Scientist: Let's start with the surface the binder covers: one face of a small β-barrel, where strands offer greasy side chains with a few charged and polar neighbours, and nearby loops add prolines, a histidine and an arginine. The target is the cupin type-2 domain-containing protein from Bradyrhizobium, and the binder is a nanobody. Every structure and every outcome we discuss is a computer prediction; nothing here has been measured. Numbering is sequential along each chain.

Target sequence: MKWCLGVLIAGVLISAASAQDSPFRKELKRADLSGTNMEVITSINEIKPGDSSALHVHHGEESFYVVSGGTIELPDGKQVPFPTGTTGINRRDVPHGAFKVVGDKPIVYLSTHIVDKGVPLYDTPK
Starting nanobody, our first reference: QVQLQESGGGLVQPGGSLRLSCAASGFTGGYRVMGWFRQAPGKEREFVAASNLSDGRTNYADSVKGRFTISTDNAKNTVYLQMNSLNSGDTAVYYCAANVLWGGTTEPPENYHYWGQGTQVTVSS

Predicted structure:
Amino acid sequence: MKWCLGVLIAGVLISAASAQDSPFRKELKRADLSGTNMEVITSINEIKPGDSSALHVHHGEESFYVVSGGTIELPDGKQVPFPTGTTGINRRDVPHGAFKVVGDKPIVYLSTHIVDKGVPLYDTPK
Amino acid sequence: QVQLQESGGGLVQPGGSLRLSCAASGFTGGYRVMGWFRQAPGKEREFVAASNLSDGRTNYADSVKGRFTISTDNAKNTVYLQMNSLNSGDTAVYYCAANVLWGGTTEPPENYHYWGQGTQVTVSS
Repeated sequence: MKWCLGVLIAGVLISAASAQDSPFRKELKRADLSGTNMEVITSINEIKPGDSSALHVHHGEESFYVVSGGTIELPDGKQVPFPTGTTGINRRDVPHGAFKVVGDKPIVYLSTHIVDKGVPLYDTPK
Repeated sequence: QVQLQESGGGLVQPGGSLRLSCAASGFTGGYRVMGWFRQAPGKEREFVAASNLSDGRTNYADSVKGRFTISTDNAKNTVYLQMNSLNSGDTAVYYCAANVLWGGTTEPPENYHYWGQGTQVTVSS
């Protein structure tokens, strides 16, 4: 019990990182944005059929490019394409990202966040 | 059951003005972009104007710049198109459309997720 608690507490580093991230996001690079209190984070994201992305905000801008598109289901159940090559910018504190991946292949997109340091990358809309 | 409902169409003289409204209901995830498209008889549906509701940016087709203004009332989930200095080339069915997740103000029609039924604008000499 004492050793398991110690290992779990040490594992909190991994769990805390997971709790502050999407389960679908793999961080690739991170660096300070020069001359600011912000940081730049580049990630690859993979959401498999049957998985859902939750509605969230970021405390900064997110740019993205869909590397491999597919079909998504919107919160009202409507299925729409999310095409390869789709790009966009999610603005600071604007809610986004609520969809389920459907069909037979994952959706993969590259994202770059330019966000405030020292806060969770993903936050709940107020 | 998302619904977009246009209103404000009608018959107008050349040089006249009309204001179109599009009320949106039924989607709780937010609307990213609302836009206006039009289709004249025998022609493809064409872009008119769009507003990104998250940042207030707008975009206009070259043919309407300076004559048309898109605006929003976020409390009512409503977008407007003020159309001034109308001419016969503006005769069309005008459609409101919405992208609810990822689009910008330059999206083609196939990237809009929801569409209204359309409202007829006729500019008669």

Scientist: Take Y to G at position 114, near the end of CDR3. Which better describes this variant: a stronger predicted binder than the reference, or a weaker one?

Colleague: A much weaker one, by prediction, so the reference stays. In the reference, the binder's Y114 packs against the target's L74, D76 and K78 and hydrogen-bonds to D76. Glycine has no side chain to do any of that, which probably explains the drop, and the model can't place G114 with confidence.

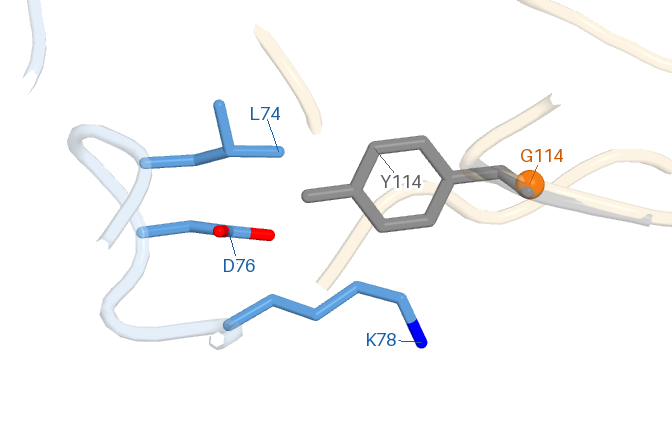
Close-up of Y114G on the earlier design's pose, with the old side chain in gray, the new one in orange and target residues L74, D76 and K78 in blue. These views use one predicted model apiece and draw its polar contacts as dashes; some don't hold up in repeat predictions, and the text doesn't count them.

Scientist: Next, a pair: R to S at position 32 in CDR1, and E to H at position 107 in CDR3. Tag the variant: better, worse or tie?

Colleague: Tie, as predicted, and the reference is kept. R32 hydrogen-bonds to the target's N90, and S32 finds no lasting partner. Position 107 has none before or after. The whole pose shifts: F27 leaves P75, W102 leaves P83, and the binder's R57 ends up near the target's R91, two like charges. Those changes look unfavourable, so the contacts don't explain the tie.

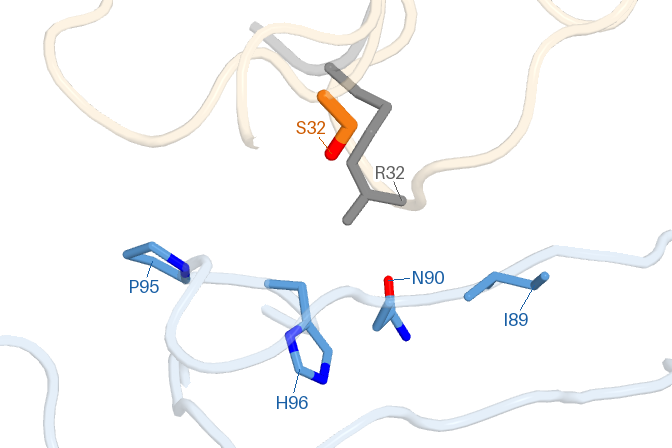
Close-up of R32S, with target residues I89, N90, P95 and H96.

Scientist: Now R to Q at position 32 together with Y to Q at position 114. If we make both, do we lose affinity?

Colleague: Yes, predicted affinity falls a long way, and the reference stands. The bond from R32 to N90 and the tyrosine's contacts with L74, D76 and K78 are both at stake, and neither glutamine gets a confident placement. Glutamine is polar but has no aromatic ring, so losing Y114 may well matter here, as it does with glycine. The pair can't tell us how much each mutation costs.

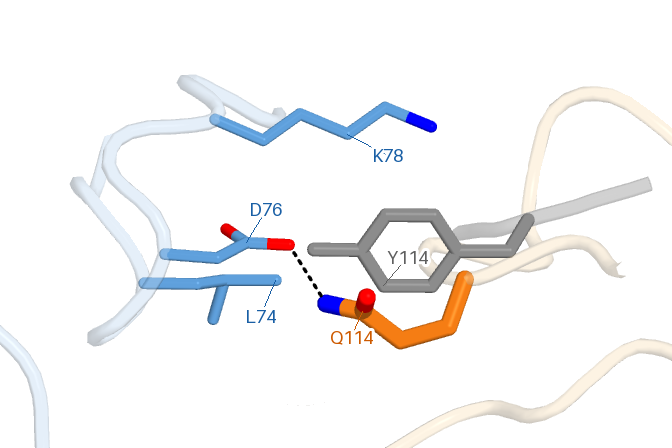
Close-up of Y114Q, with target residues L74, D76 and K78.

Scientist: Staying in CDR3: L to S at position 101, with N to T at position 111. Is this variant a stronger predicted binder than the reference, or a weaker one?

Colleague: Much weaker, according to the predictions, so nothing is carried forward. L101 packs on the target's L74, while N111 only grazes P83. Neither replacement is placed confidently. Small, polar serine is a poor match for a greasy leucine, which is a likely reason, though the two mutations were not separated.

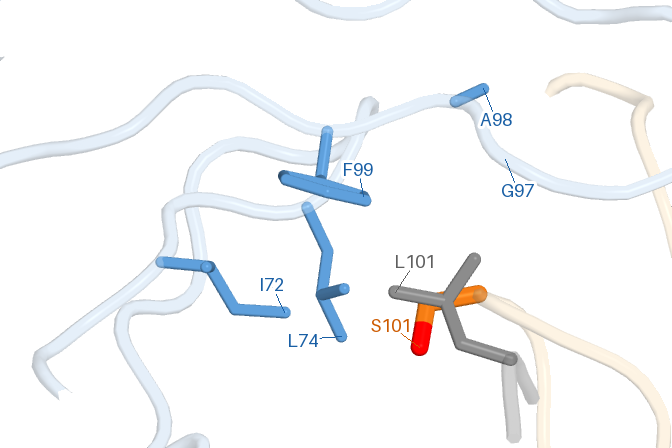
Close-up of L101S, with target residues I72, L74, G97, A98 and F99.

Scientist: Then S to D at position 54 in CDR2, plus G to N at position 104 in CDR3. Better, worse or tie?

Colleague: Better, in the predictions, and this variant becomes the reference. S54 just brushes the target's R91, whereas D54 packs on V94. N104 makes light contact with T87, G88 and I89, where glycine made none. R32 gives up its bond to N90. A negative charge placed in the neighbourhood of R91 may help, but the two mutations share the credit.

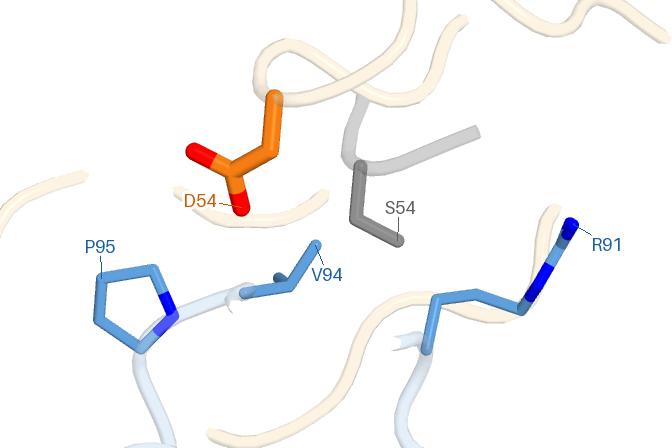
Close-up of S54D, with target residues R91, V94 and P95.

Scientist: On that new reference, R to V at position 32 and N to F at position 104. Do we lose affinity?

Colleague: Yes, some predicted affinity is lost, and the reference stays. R32 now hydrogen-bonds to the backbone of the target's P95, and valine's nonpolar side chain can't replace that. F104 loses the asparagine's light contacts and finds nothing steady. The pose moves too: Y31 gains V94, but V100 comes off L74. The blame can't be divided between the two.

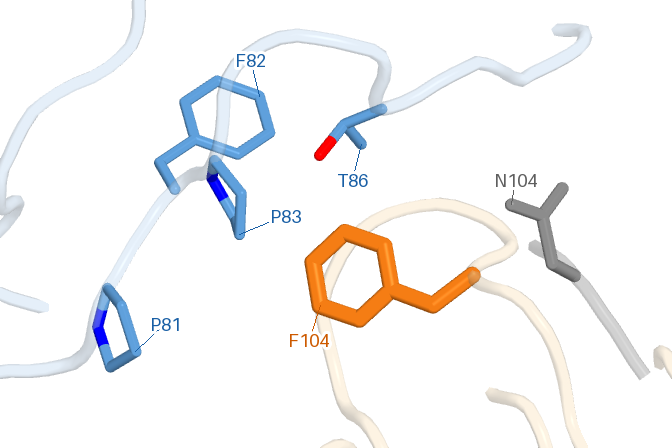
Close-up of N104F, with the old binder on the new pose and target residues P81, F82, P83 and T86.

Scientist: A single mutation in CDR1: G to M at position 29. Stronger predicted binder than the reference, or weaker?

Colleague: Stronger, by prediction, and it becomes the new reference. G29 touches nothing steadily. M29 packs across the target's L55, P95, H96, G97 and A98, and D54 gains packing on R91 and a backbone hydrogen bond to it. H113 loses L74. As the only mutation, M29 earns the credit, probably because a long, greasy side chain covers surface that glycine leaves bare.

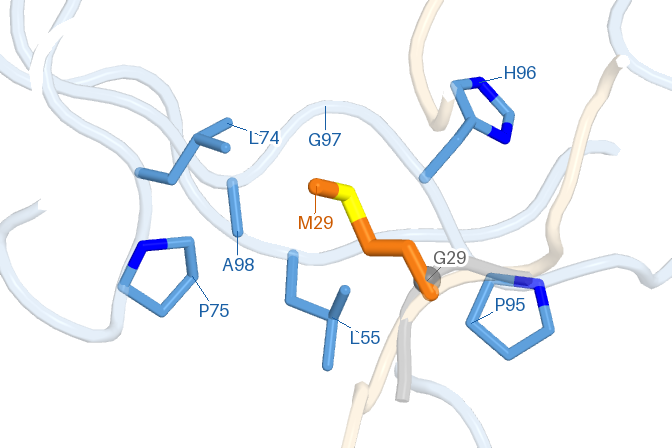
Close-up of G29M, with the old binder on the new pose and target residues L55, L74, P75, P95, H96, G97 and A98.

Scientist: With M29 in place, V to A at position 100 in CDR3. Better, worse or tie?

Colleague: Worse, the predictions say, so V100 remains. Valine packs on the target's L74, and alanine makes no steady contact. The side chain is still nonpolar, so the likely problem is its smaller size.

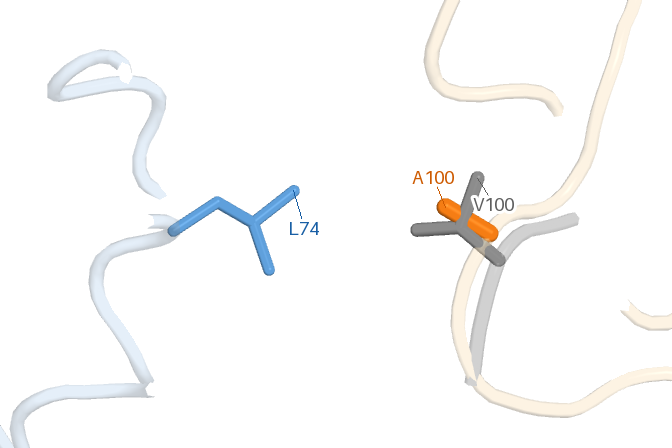
Close-up of V100A, with target residue L74.

Scientist: Three together: Y to F at position 31 in CDR1, and L to V at position 101 and W to G at position 102 in CDR3. If we make them, do we lose affinity?

Colleague: No, we gain a lot of it, as modelled, and the triple variant is the new reference. Locally it looks like a loss: L101 packs on I72, L74 and F82, while V101 keeps only F82. W102 packs on F82, P83 and T86, while G102 just skims T86 and T87. Position 31 has no steady contact either way. Elsewhere, R32 packs on F64 and bonds to N90 again, and D54's side chain hydrogen-bonds to the backbone of I89, though it no longer packs on R91. Perhaps less bulk in CDR3 lets those polar contacts form, but no single mutation can be credited.

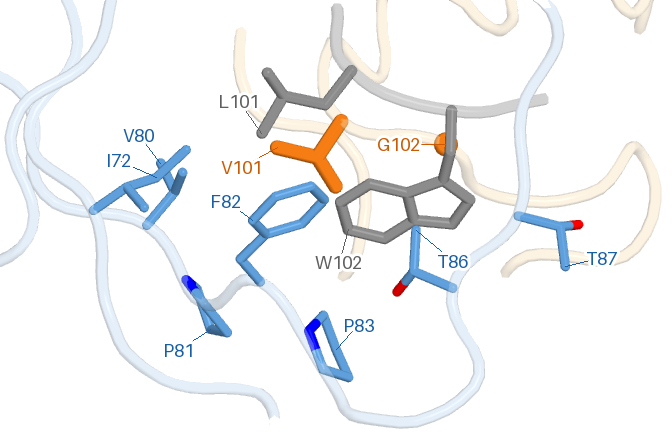
Close-up of L101V and W102G, with target residues I72, V80, P81, F82, P83, T86 and T87.

Scientist: On this reference, N to D at position 52 in CDR2. Is the variant a stronger predicted binder, a weaker one, or neither?

Colleague: Neither; it is predicted to bind about equally well, and the reference is unchanged. Position 52 has no steady contact with either residue, which fits. One backbone-to-backbone hydrogen bond appears between G103 and the target's T87, without a visible benefit.

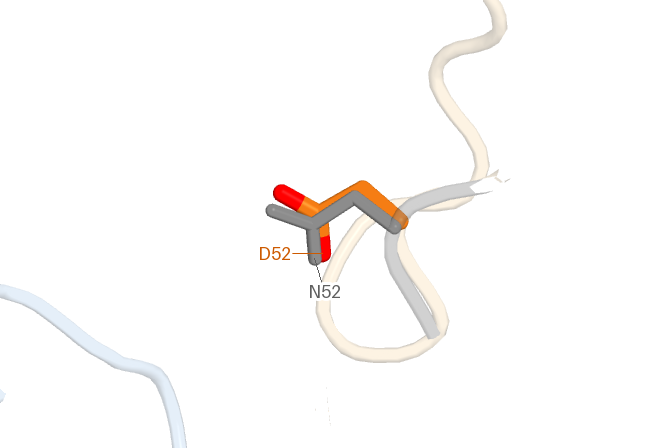
Close-up of N52D, with no target residue near enough to be drawn.

Scientist: The same N to D at position 52, now with G to A at position 103 in CDR3. Better, worse or tie?

Colleague: Tie, on the predictions, so the reference holds. Neither position has a steady contact before or after. D54 picks up packing on G88, which apparently changes little.

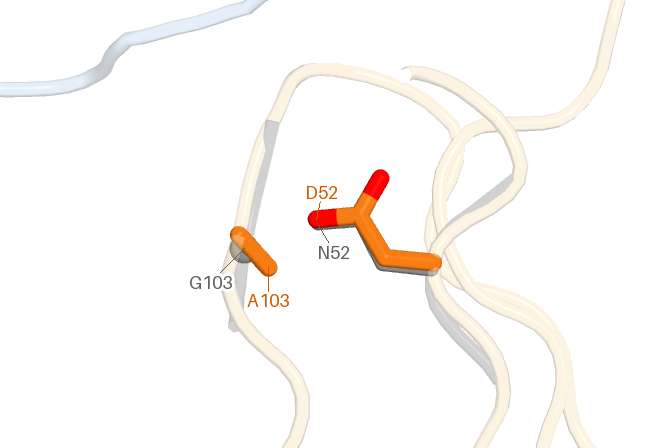
Close-up of G103A and N52D, with no target residue near enough to be drawn.

Scientist: And G to A at position 103 alone, with N52 left as it is. Do we lose affinity?

Colleague: Yes, a great deal of it, in the predictions, and G103 stays. A103 only brushes T87. M29 shifts, gaining L74 but losing L55, P75 and P95, while D54 gains G88. M29's lost packing may contribute. Still, the contacts don't show why the same alanine is tolerated beside D52.

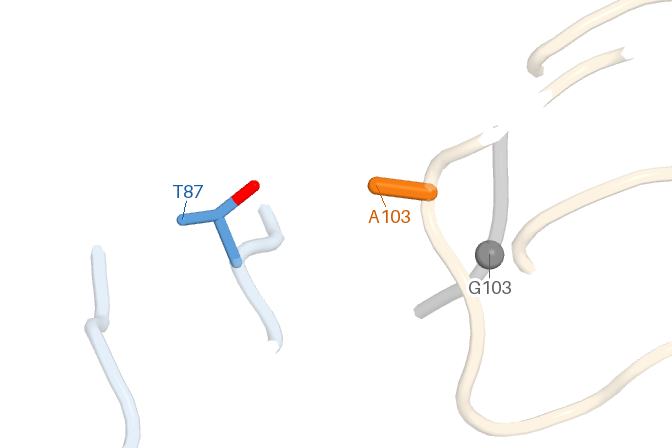
Close-up of G103A, with target residue T87.

Scientist: Next, R to L at position 32 and D to N at position 54. Stronger predicted binder than the reference, or weaker?

Colleague: Far weaker, by prediction, and both original residues stay. R32 packs on F64 and bonds to N90; L32 has no steady contact. N54 keeps the backbone hydrogen bond to R91 and packs on it, but loses both the side-chain bond to I89's backbone and the packing there. M29 also comes away from L55, P75 and P95. Leucine can't hydrogen-bond and asparagine lacks the negative charge, so either could hurt; the pair doesn't say which does.

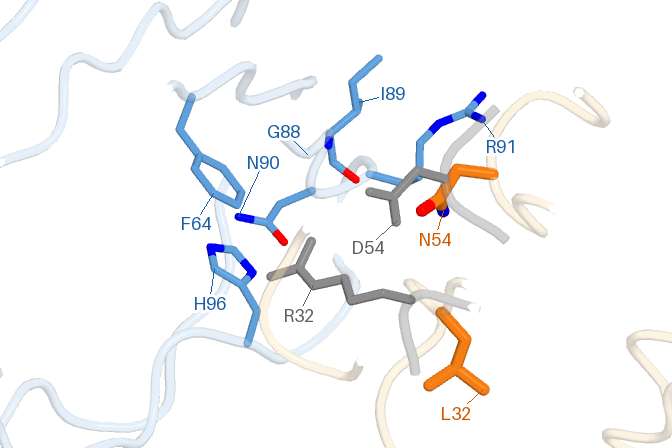
Close-up of D54N and R32L, with target residues F64, G88, I89, N90, R91 and H96.

Scientist: T to S at position 28 in CDR1, with Y to P at position 114. Better, worse or tie?

Colleague: Much worse, as predicted, so the reference stands. S28 grazes the target much as T28 does. P114 loses everything Y114 had: L74, D76, K78 and the bond to D76. H113 partly steps in, packing on L74 and bonding to D76, and V101 reaches I72, but M29 leaves L55, P95 and H96. Proline has neither ring aromaticity nor a hydroxyl, a likely cause, though the mutations came together.

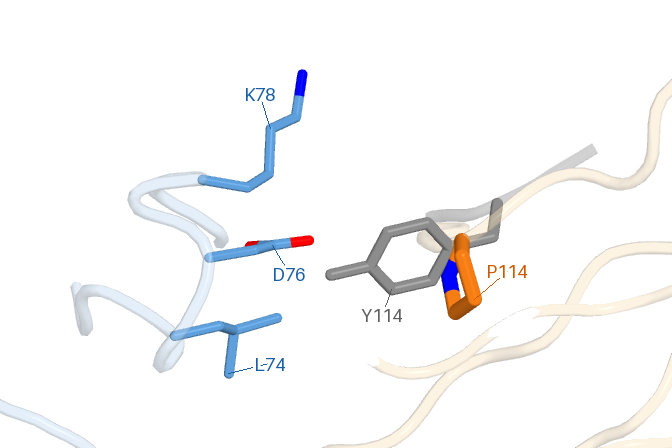
Close-up of Y114P, with target residues L74, D76 and K78.

Scientist: Y to I at position 114, by itself. Do we lose affinity?

Colleague: Yes, predicted affinity drops sharply, and Y114 is kept. I114 makes no steady contact, and M29 loses P75 and P95, while D54 gains G88. Isoleucine is greasy enough, so grease alone seems insufficient; the aromatic ring and hydroxyl probably both count.

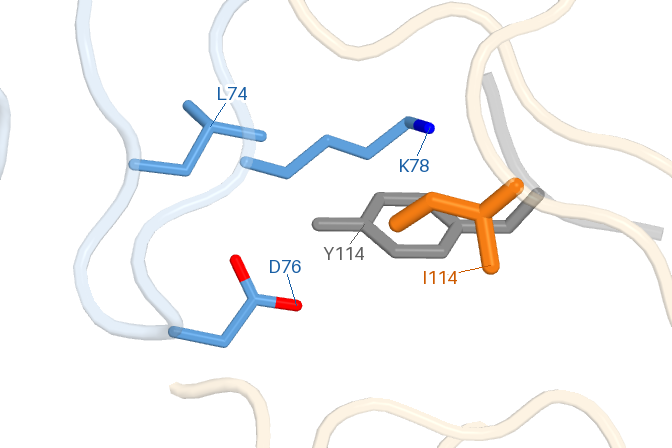
Close-up of Y114I, with target residues L74, D76 and K78.

Scientist: So which design ends up on top?

Colleague: The triple variant, which also carries M29, D54 and N104. It is predicted to bind far better than the starting nanobody.

Best design: QVQLQESGGGLVQPGGSLRLSCAASGFTMGFRVMGWFRQAPGKEREFVAASNLDDGRTNYADSVKGRFTISTDNAKNTVYLQMNSLNSGDTAVYYCAANVVGGNTTEPPENYHYWGQGTQVTVSS

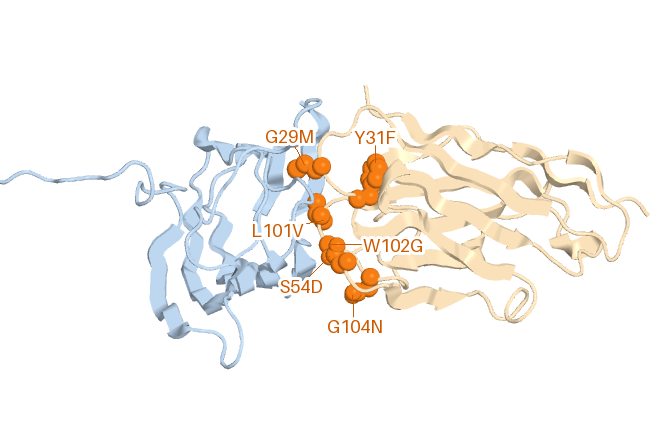
The whole final complex, with the target in pale blue, the binder in pale orange and the side chains that differ from the start as orange spheres.

Scientist: What does this target want from a binder, then?

Colleague: Above all, the predictions favor tyrosine at position 114, set against L74, D76 and K78. Glycine and isoleucine each fail there alone, and glutamine and proline fail in company. Position 29 wants a long, greasy side chain such as methionine, lying over L55 and the P95 to A98 loop. Position 100 wants valine's bulk against L74.

Near I89 and R91, aspartate at position 54 looks favorable, though it was gained and lost only alongside other mutations. Arginine at position 32 suits F64 and N90, with similar doubt: serine there tied in the starting design, and every replacement came with a partner. At 101 and 102, valine and glycine work as part of the triple, while serine at 101 came with a large loss in a pair.

What to avoid, on these predictions, is trimming or swapping Y114, shrinking V100, or putting alanine at 103 while N52 is unchanged. And counting contacts isn't enough: the triple variant gives up packing in CDR3 and still comes out far ahead.